Nanobody variants against the ribonuclease P protein component

The target is the protein component of ribonuclease P, the enzyme that trims precursor tRNAs. The site combines helices and loops, with hydrophobic side chains lying among charged ones.

Target sequence: MKQPEGALRRLTKRSQFQRAARGNRAGRSAFGLQAIATDAPEAGIGFTVTKKTGNSPQRNRIKRRLRAAVTACARDFVPGHDYVLLGRPEALSEPFAKLVADLGALIVRVHEPRSSEQRHSPGRGGPRKPRQ

Starting nanobody sequence: EVQLLESGGGEVQPGGSLRLSCAASGFTLGDYPMSWYRQAPGKQREWVSTILRSGSTAYAESVKGRFTISRDNAKNTLYLQMSSLRAEDTAVYYCATLAPRTGPGGLGAERYWGQGTLVTVKP

Backbone model:
């Protein structure tokens, strides 16, 4: 039995956020998503809302709304990855159903293989290579 | 050990249909995102469709309305139903997943690919 889904792990260290920023990324109008593979079995979740995005109450509201969207999509985060949601001012007014739909789409997009020029290709692509 | 084996490719006329299958072993398919990719001769591999653990699906714009991704968790098998096929759909089709590594080197996740199945849409 593969590891079942568990509670999402919270990212708390600056190094975790810095590492995720070097991973794959994708975005929508209200927020962006970064993802990077880890050795931890549970998916890790972090949130970044910078001072440029709004005042303290606005930033706190953005974080709360994005955290609720993460809960709604919890099953779809891939184990063995850290994710960071990057809040934007549009997250204050975007309908919640749209935030949830966008997060689902971003989870798919952030895991698409990107251009080889933008991604380091270690020997961790799996034992099964594509055939031509 | 994670293995993915595609089948169901073949030759078909324009406007025709095919169903591709991907038999998975070494992991529970329904616990991970499953994707189809394709690679036409001389082109880069491109994403076609994904089904997430929840059952939510996503499609590349070029195949929306013509292709349907699905899975049968009891058979541990992923499907791609292709209809209204066009010459530009000619490619080797691969299934893929991000699943936990099962060999030495720790727990992380790795991308696994099948060997591919050829779909040819005759001109």
């Amino acid at each position: 039995m593969k590891q079942p889904e568990g509670a999402l792990r919270r990212l708390t260290k600056r190094s975790q956020f810095q590492r995720a920023a070097r991973g794959n990324r994708a975005g929508r109008s209200a927020f962006g998503l970064q993802a990077i593979a880890t050795d931890a079995p549970e998916a890790g979740i972090g949130f970044t809302v910078t001072k440029k995005t709004g005042n303290s109450p606005q930033r706190n509201r953005i974080k709360r709304r994005l955290r609720a969207a993460v809960t709604a999509c919890a099953r779809d985060f891939v184990p063995g990855h850290d994710y960071v949601l990057l809040g934007r001012p549009e997250a204050l007014s975007e309908p919640f159903a749209k935030l949830v739909a966008d997060l689902g789409a971003l989870i798919v997009r952030v895991h698409e293989p990107r251009s080889s020029e933008q991604r380091h290709s270690p020997g961790r692509g799996g034992p099964r290579k594509p055939r031509q | 050990e994670v293995q993915l084996l595609e089948s169901g490719g073949g030759e078909v006329q324009p406007g025709g249909s095919l169903r591709l299958s991907c038999a998975a072993s070494g992991f529970t398919l329904g616990d991970y995102p499953m994707s189809w990719y394709r690679q036409a001769p001389g082109k880069q591999r491109e994403w076609v469709s994904t089904i997430l653990r929840s059952g939510s699906t996503a499609y590349a714009e070029s195949v929306k309305g013509r292709f349907t991704i699905s899975r049968d968790n009891a058979k541990n098998t992923l499907y791609l139903q292709m209809s209204s096929l066009r010459a530009e759909d000619t490619a080797v089709y691969y299934c893929a997943t991000l699943a936990p590594r099962t060999g030495p080197g720790g727990l992380g996740a790795e991308r696994y690919w099948g060997q591919g199945t050829l779909v040819t849409v005759k001109p």

Numbering runs sequentially along each chain and follows no antibody scheme. At the start, the binder's CDR loops and framework meet a target surface that includes Arg75, Asp76, Val78, Val108, His111 and Pro113. All structures and binding effects described here are computed, not measured. Each variant is made from and compared with the reference, the best design so far.

Variant 1. What does R53P, in the binder's CDR2, do? Prediction: It outperforms the starting design in silico and becomes the reference. Arg53 forms a salt bridge with target Glu5 but lies against the like-charged target Arg75. In a shifted pose, Pro53 rests on target Arg75 and Asp76, and its backbone hydrogen-bonds to Arg75. A compact, rigid ring may suit this loop while also removing the repulsion.

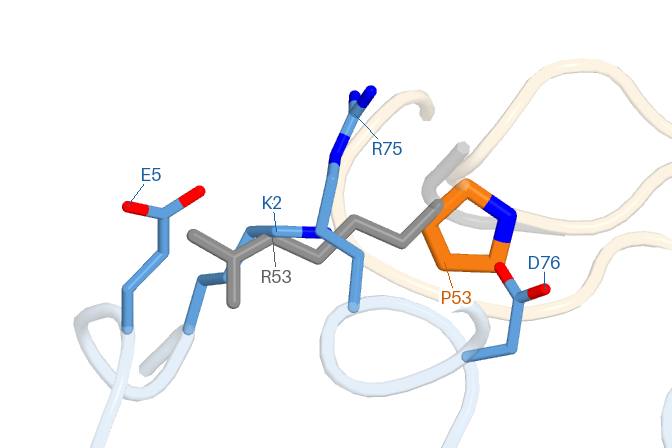
R53P beside target Glu5, Arg75 and Asp76, with the old side chain gray, the new one orange and target residues blue. Throughout, dashed lines are the polar contacts of just the one model drawn; the description keeps to bonds found in a majority of the models.

Variant 2. How do D31Q in CDR1 and L98D in CDR3 fare together? Prediction: The pair underperforms by a wide margin in silico. Binder Leu98 lies against target Val78 and His111, whereas Asp98 forms a salt bridge with target Arg109 in a different pose. Gln31 grazes target Val108, where Asp31 has no steady partner. Losing the hydrophobic leucine is a plausible cause, though neither replacement is tested alone.

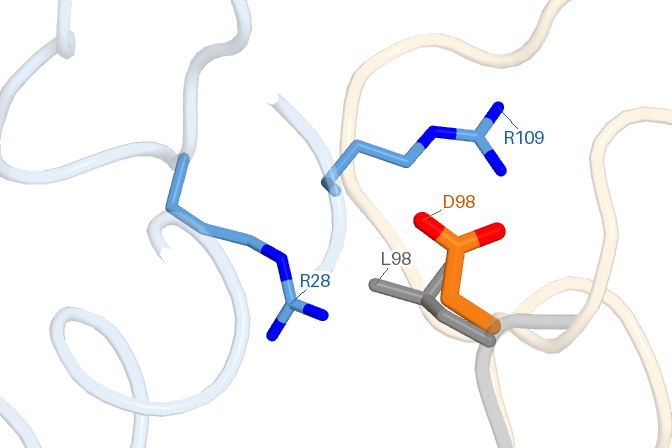
L98D with target Arg28 and Arg109, the old binder overlaid on the new pose.

Variant 3. What follows from T50V and A58V, both in CDR2? Prediction: In silico, this variant greatly underperforms the reference. Binder Thr50 and Ala58 both touch target Val108, and with two valines the binder cannot be placed reliably. Extra hydrophobicity beside a hydrophobic target residue is apparently not enough, but the two effects cannot be separated.

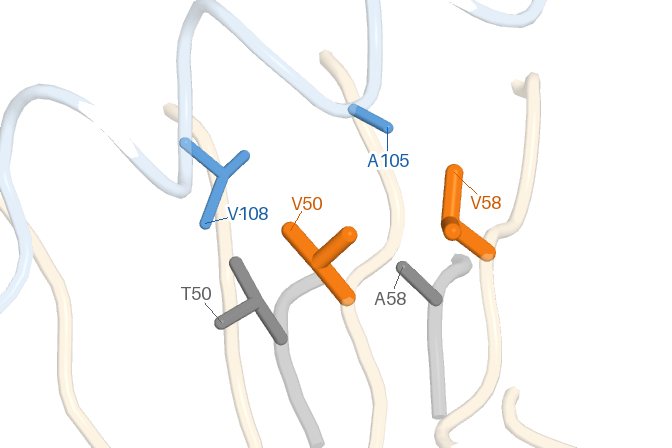
T50V and A58V near target Ala105 and Val108.

Variant 4. How does A109W in CDR3 compare? Prediction: It underperforms in silico. Binder Ala109 only brushes target Val78, Pro79, Gly80 and His81. Trp109 presses against that stretch and hydrogen-bonds to the Pro79 backbone as the pose shifts. These richer contacts do not explain the decline.

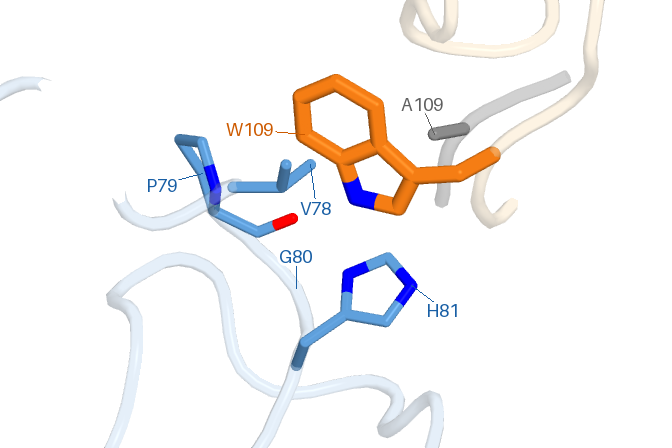
A109W with target Val78, Pro79, Gly80 and His81, the old binder overlaid on the new pose.

Variant 5. What is the effect of P53D in CDR2? Prediction: The variant underperforms severely in silico. Binder Pro53 sits against target Arg75 and Asp76, but with aspartate no dependable pose emerges. Although a negative charge could pair with Arg75, it may be repelled by Asp76, and the loop also loses proline's rigidity.

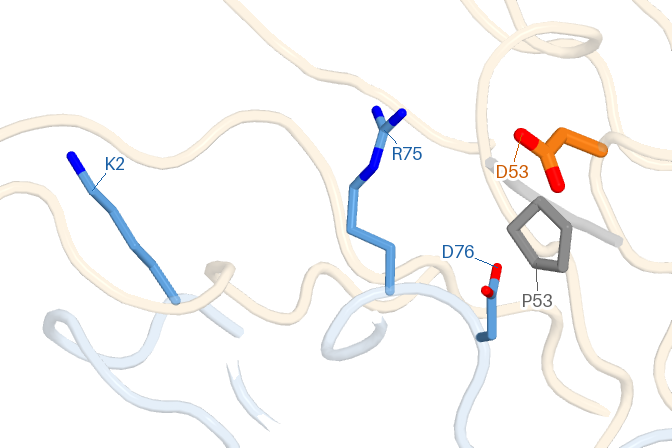
P53D near target Lys2, Arg75 and Asp76.

Variant 6. What happens with Y32F in CDR1? Prediction: It roughly matches the reference in silico and is not kept. The pose shifts, yet either aromatic ring lies against target Pro79, suggesting that the hydroxyl of binder Tyr32 adds little in this design.

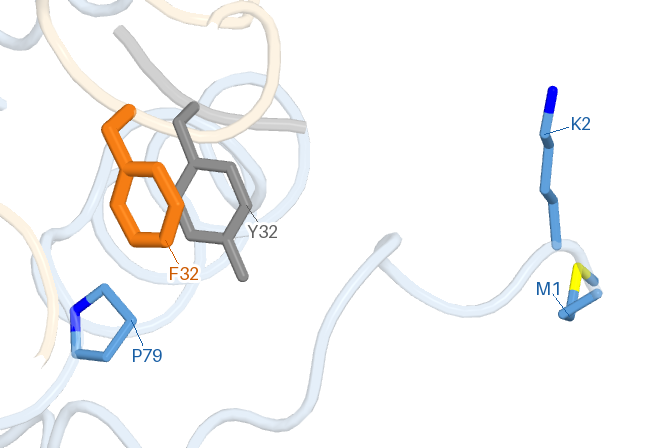
Y32F near target Met1, Lys2 and Pro79.

Variant 7. How does the binder respond to P53Y in CDR2 with G108R in CDR3? Prediction: It underperforms heavily in silico. In the reference, Pro53 meets target Arg75 and Asp76, while binder Gly108 skims target Thr38, Asp39 and Gly80. The variant has no trustworthy placement. Either bulky newcomer could crowd the interface or reshape its loop.

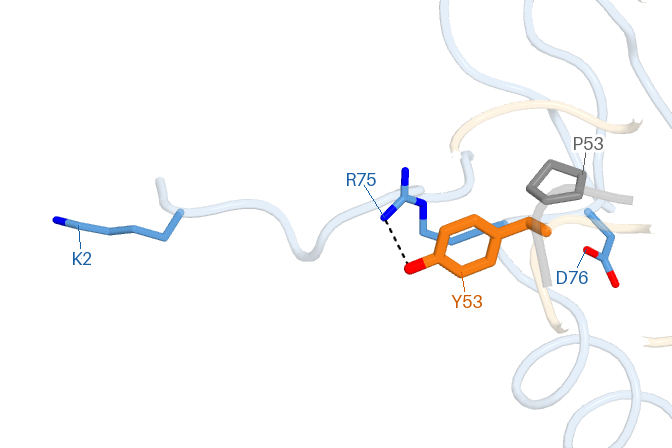
P53Y near target Lys2, Arg75 and Asp76.

Variant 8. What comes of P53R in CDR2 with L107P in CDR3? Prediction: The combination underperforms in silico. In a shifted pose, Pro107 meets target Asp39 more fully than Leu107 does. Arg53 makes a backbone hydrogen bond to target Asp76 but again puts positive charge beside target Arg75. That liability would agree with variant 1, although Pro107 may contribute.

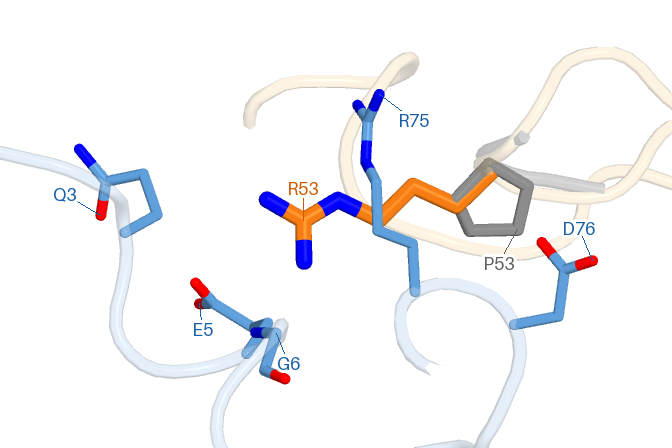
P53R with target Glu5, Arg75 and Asp76, the old binder overlaid on the new pose.

Variant 9. How do A58Y in CDR2 and L107G in CDR3 fare? Prediction: Together they outperform in silico, and both join Pro53 in the new reference. Binder Ala58 reaches only target Val108. With the pose shifted, Tyr58 lies along target Gly104, Ala105 and Val108 and hydrogen-bonds to the Ala101 backbone. Gly107, like Leu107, only grazes target Asp39. The small helix residues plausibly leave room for an aromatic ring, but the gain belongs to the pair.

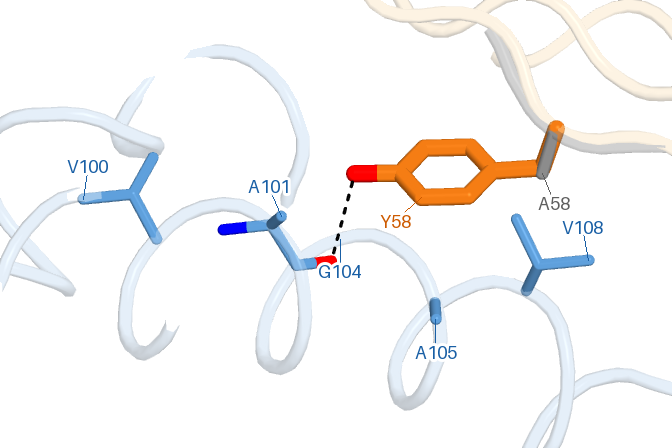
A58Y with target Ala101, Gly104, Ala105 and Val108, the old binder overlaid on the new pose.

Variant 10. What do T50Y in CDR2 and L98K in CDR3 do? Prediction: They underperform the reference by a large margin in silico. Binder Thr50 contacts target Val108, and Leu98 contacts target Val78 and His111, but the variant cannot be positioned with confidence. Tyrosine may be too large, and lysine's charge may suit this patch as poorly as aspartate's seems to in variant 2.

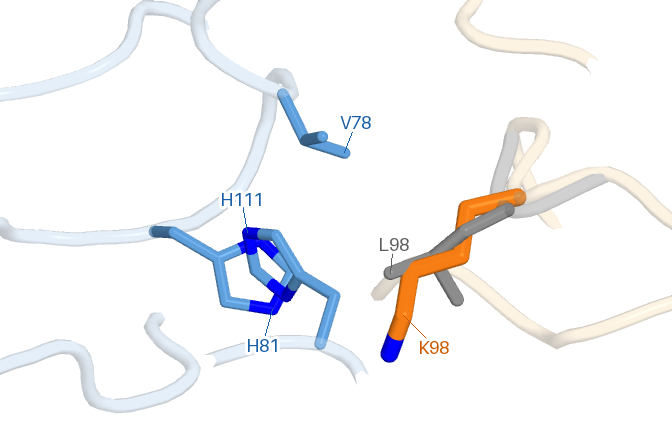
L98K with target Val78, His81 and His111, the variant overlaid on the earlier design's pose.

Variant 11. Where do G30Y in CDR1 and E110D in CDR3 leave the design? Prediction: It stays about level in silico, so the reference stands. As the pose shifts, a faint contact between binder Gly30 and target Arg75 becomes a hydrogen bond from the Tyr30 backbone. Binder position 110 trades a light touch on target Arg119 for one on Gly125. Both positions appear peripheral.

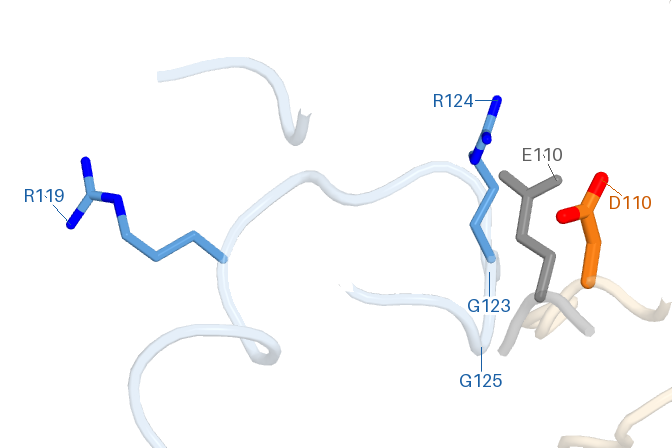
E110D near target Arg119, Gly123, Arg124 and Gly125.

Variant 12. What is the effect of G107E and Y112F, both in CDR3? Prediction: In silico performance is about the same, and neither is kept. In the shifted pose, Glu107 skims target Asp39 as glycine does, and binder Phe112 brushes target Gly125, whereas Tyr112 has no steady contact. So slight an approach may explain why a negative charge near Asp39 is tolerated.

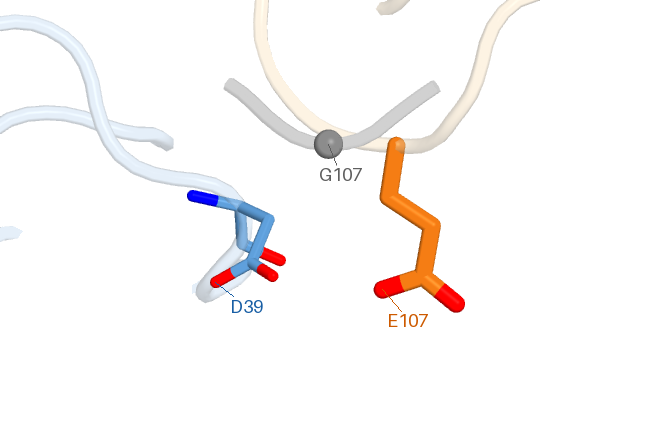
G107E near target Asp39.

Variant 13. How do Y32Q in CDR1 and R111Y in CDR3 compare? Prediction: The variant is on a par with the reference in silico and is not adopted. Gln32 loses tyrosine's contact with target Pro79 and its hydrogen bond to the target Met1 backbone. Binder Tyr111, like Arg111, hydrogen-bonds to the target His111 backbone and leans on Pro113. The pose shifts, and binder Trp113 gains contact with target Gln118. Losses and gains may cancel, or each may be small.

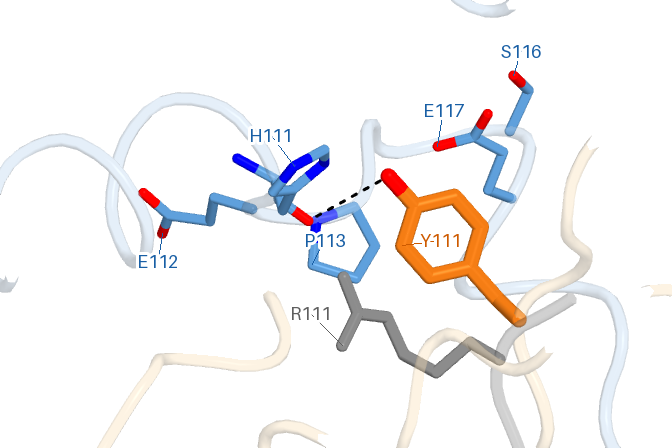
R111Y near target His111, Glu112 and Pro113.

Variant 14. What happens with P53T and Y58F, both in CDR2? Prediction: This pair underperforms sharply in silico. Thr53 loses proline's hold on target Arg75 and Asp76. In a shifted pose, Phe58 leaves the target helix for Thr38 through Pro41 and Gly80. Proline's ring and tyrosine's hydroxyl may both help seat CDR2, though their shares are unresolved.

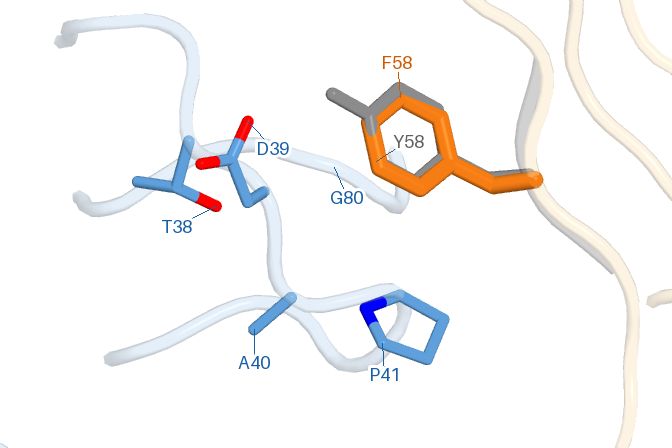
Y58F with target Thr38 through Pro41 and Gly80, the old binder overlaid on the new pose.

Variant 15. What does G108L in CDR3 do? Prediction: It performs much like the reference in silico and is not carried forward. Binder Gly108 lightly touches target Thr38, Asp39 and Gly80, and after a pose shift Leu108 just reaches Thr38 and Asp39. This polar edge seems to offer a hydrophobic side chain little.

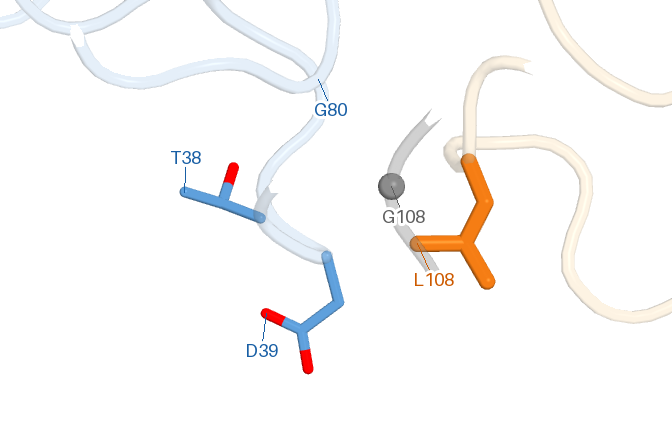
G108L near target Thr38, Asp39 and Gly80.

The best design overall is variant 9, carrying R53P, A58Y and L107G. It far outperforms the start in silico, and its interface is predicted with confidence.

Final nanobody sequence: EVQLLESGGGEVQPGGSLRLSCAASGFTLGDYPMSWYRQAPGKQREWVSTILPSGSTYYAESVKGRFTISRDNAKNTLYLQMSSLRAEDTAVYYCATLAPRTGPGGGGAERYWGQGTLVTVKP

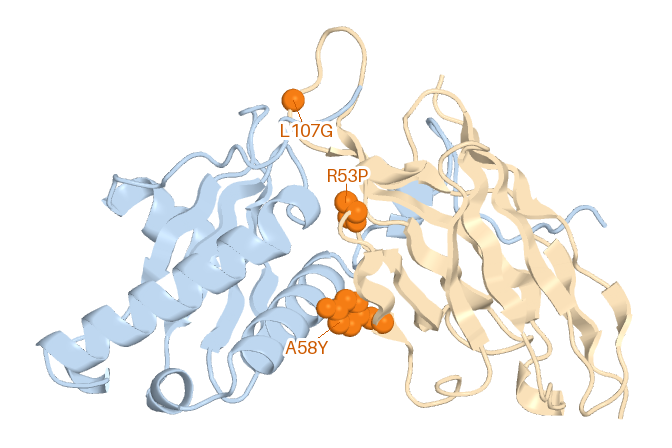
The final complex, with the target pale blue, the binder pale orange and side chains that differ from the start as orange spheres.

The predictions favor a binder whose CDR2 covers the target helices bearing Asp76 and Val108. Proline is the best residue tried at binder position 53, where Leu52 and the hydrogen-bonding Ser54 flank it against target Asp76. Tyr58, introduced alongside Gly107, offers a flat ring to target Gly104 and Ala105 and a hydrogen bond to Ala101. Binder Trp47 and Thr50 cover target Val108, the nonpolar Pro33 and Leu98 cover target Val78, and the aromatic Tyr37 and Trp113 meet target Pro113. At binder position 111, either arginine or tyrosine can bond to the target backbone.

The predictions disfavor either charge at binder position 53 and tryptophan at 109. From paired replacements only, they also caution against charge at 98, valine or tyrosine at 50, and valine or phenylalanine at 58. Binder positions 30, 32, 107, 108, 110 and 112 accept some changes without predicted gain, so preserving the central fit appears to matter more than adding contacts at the edge.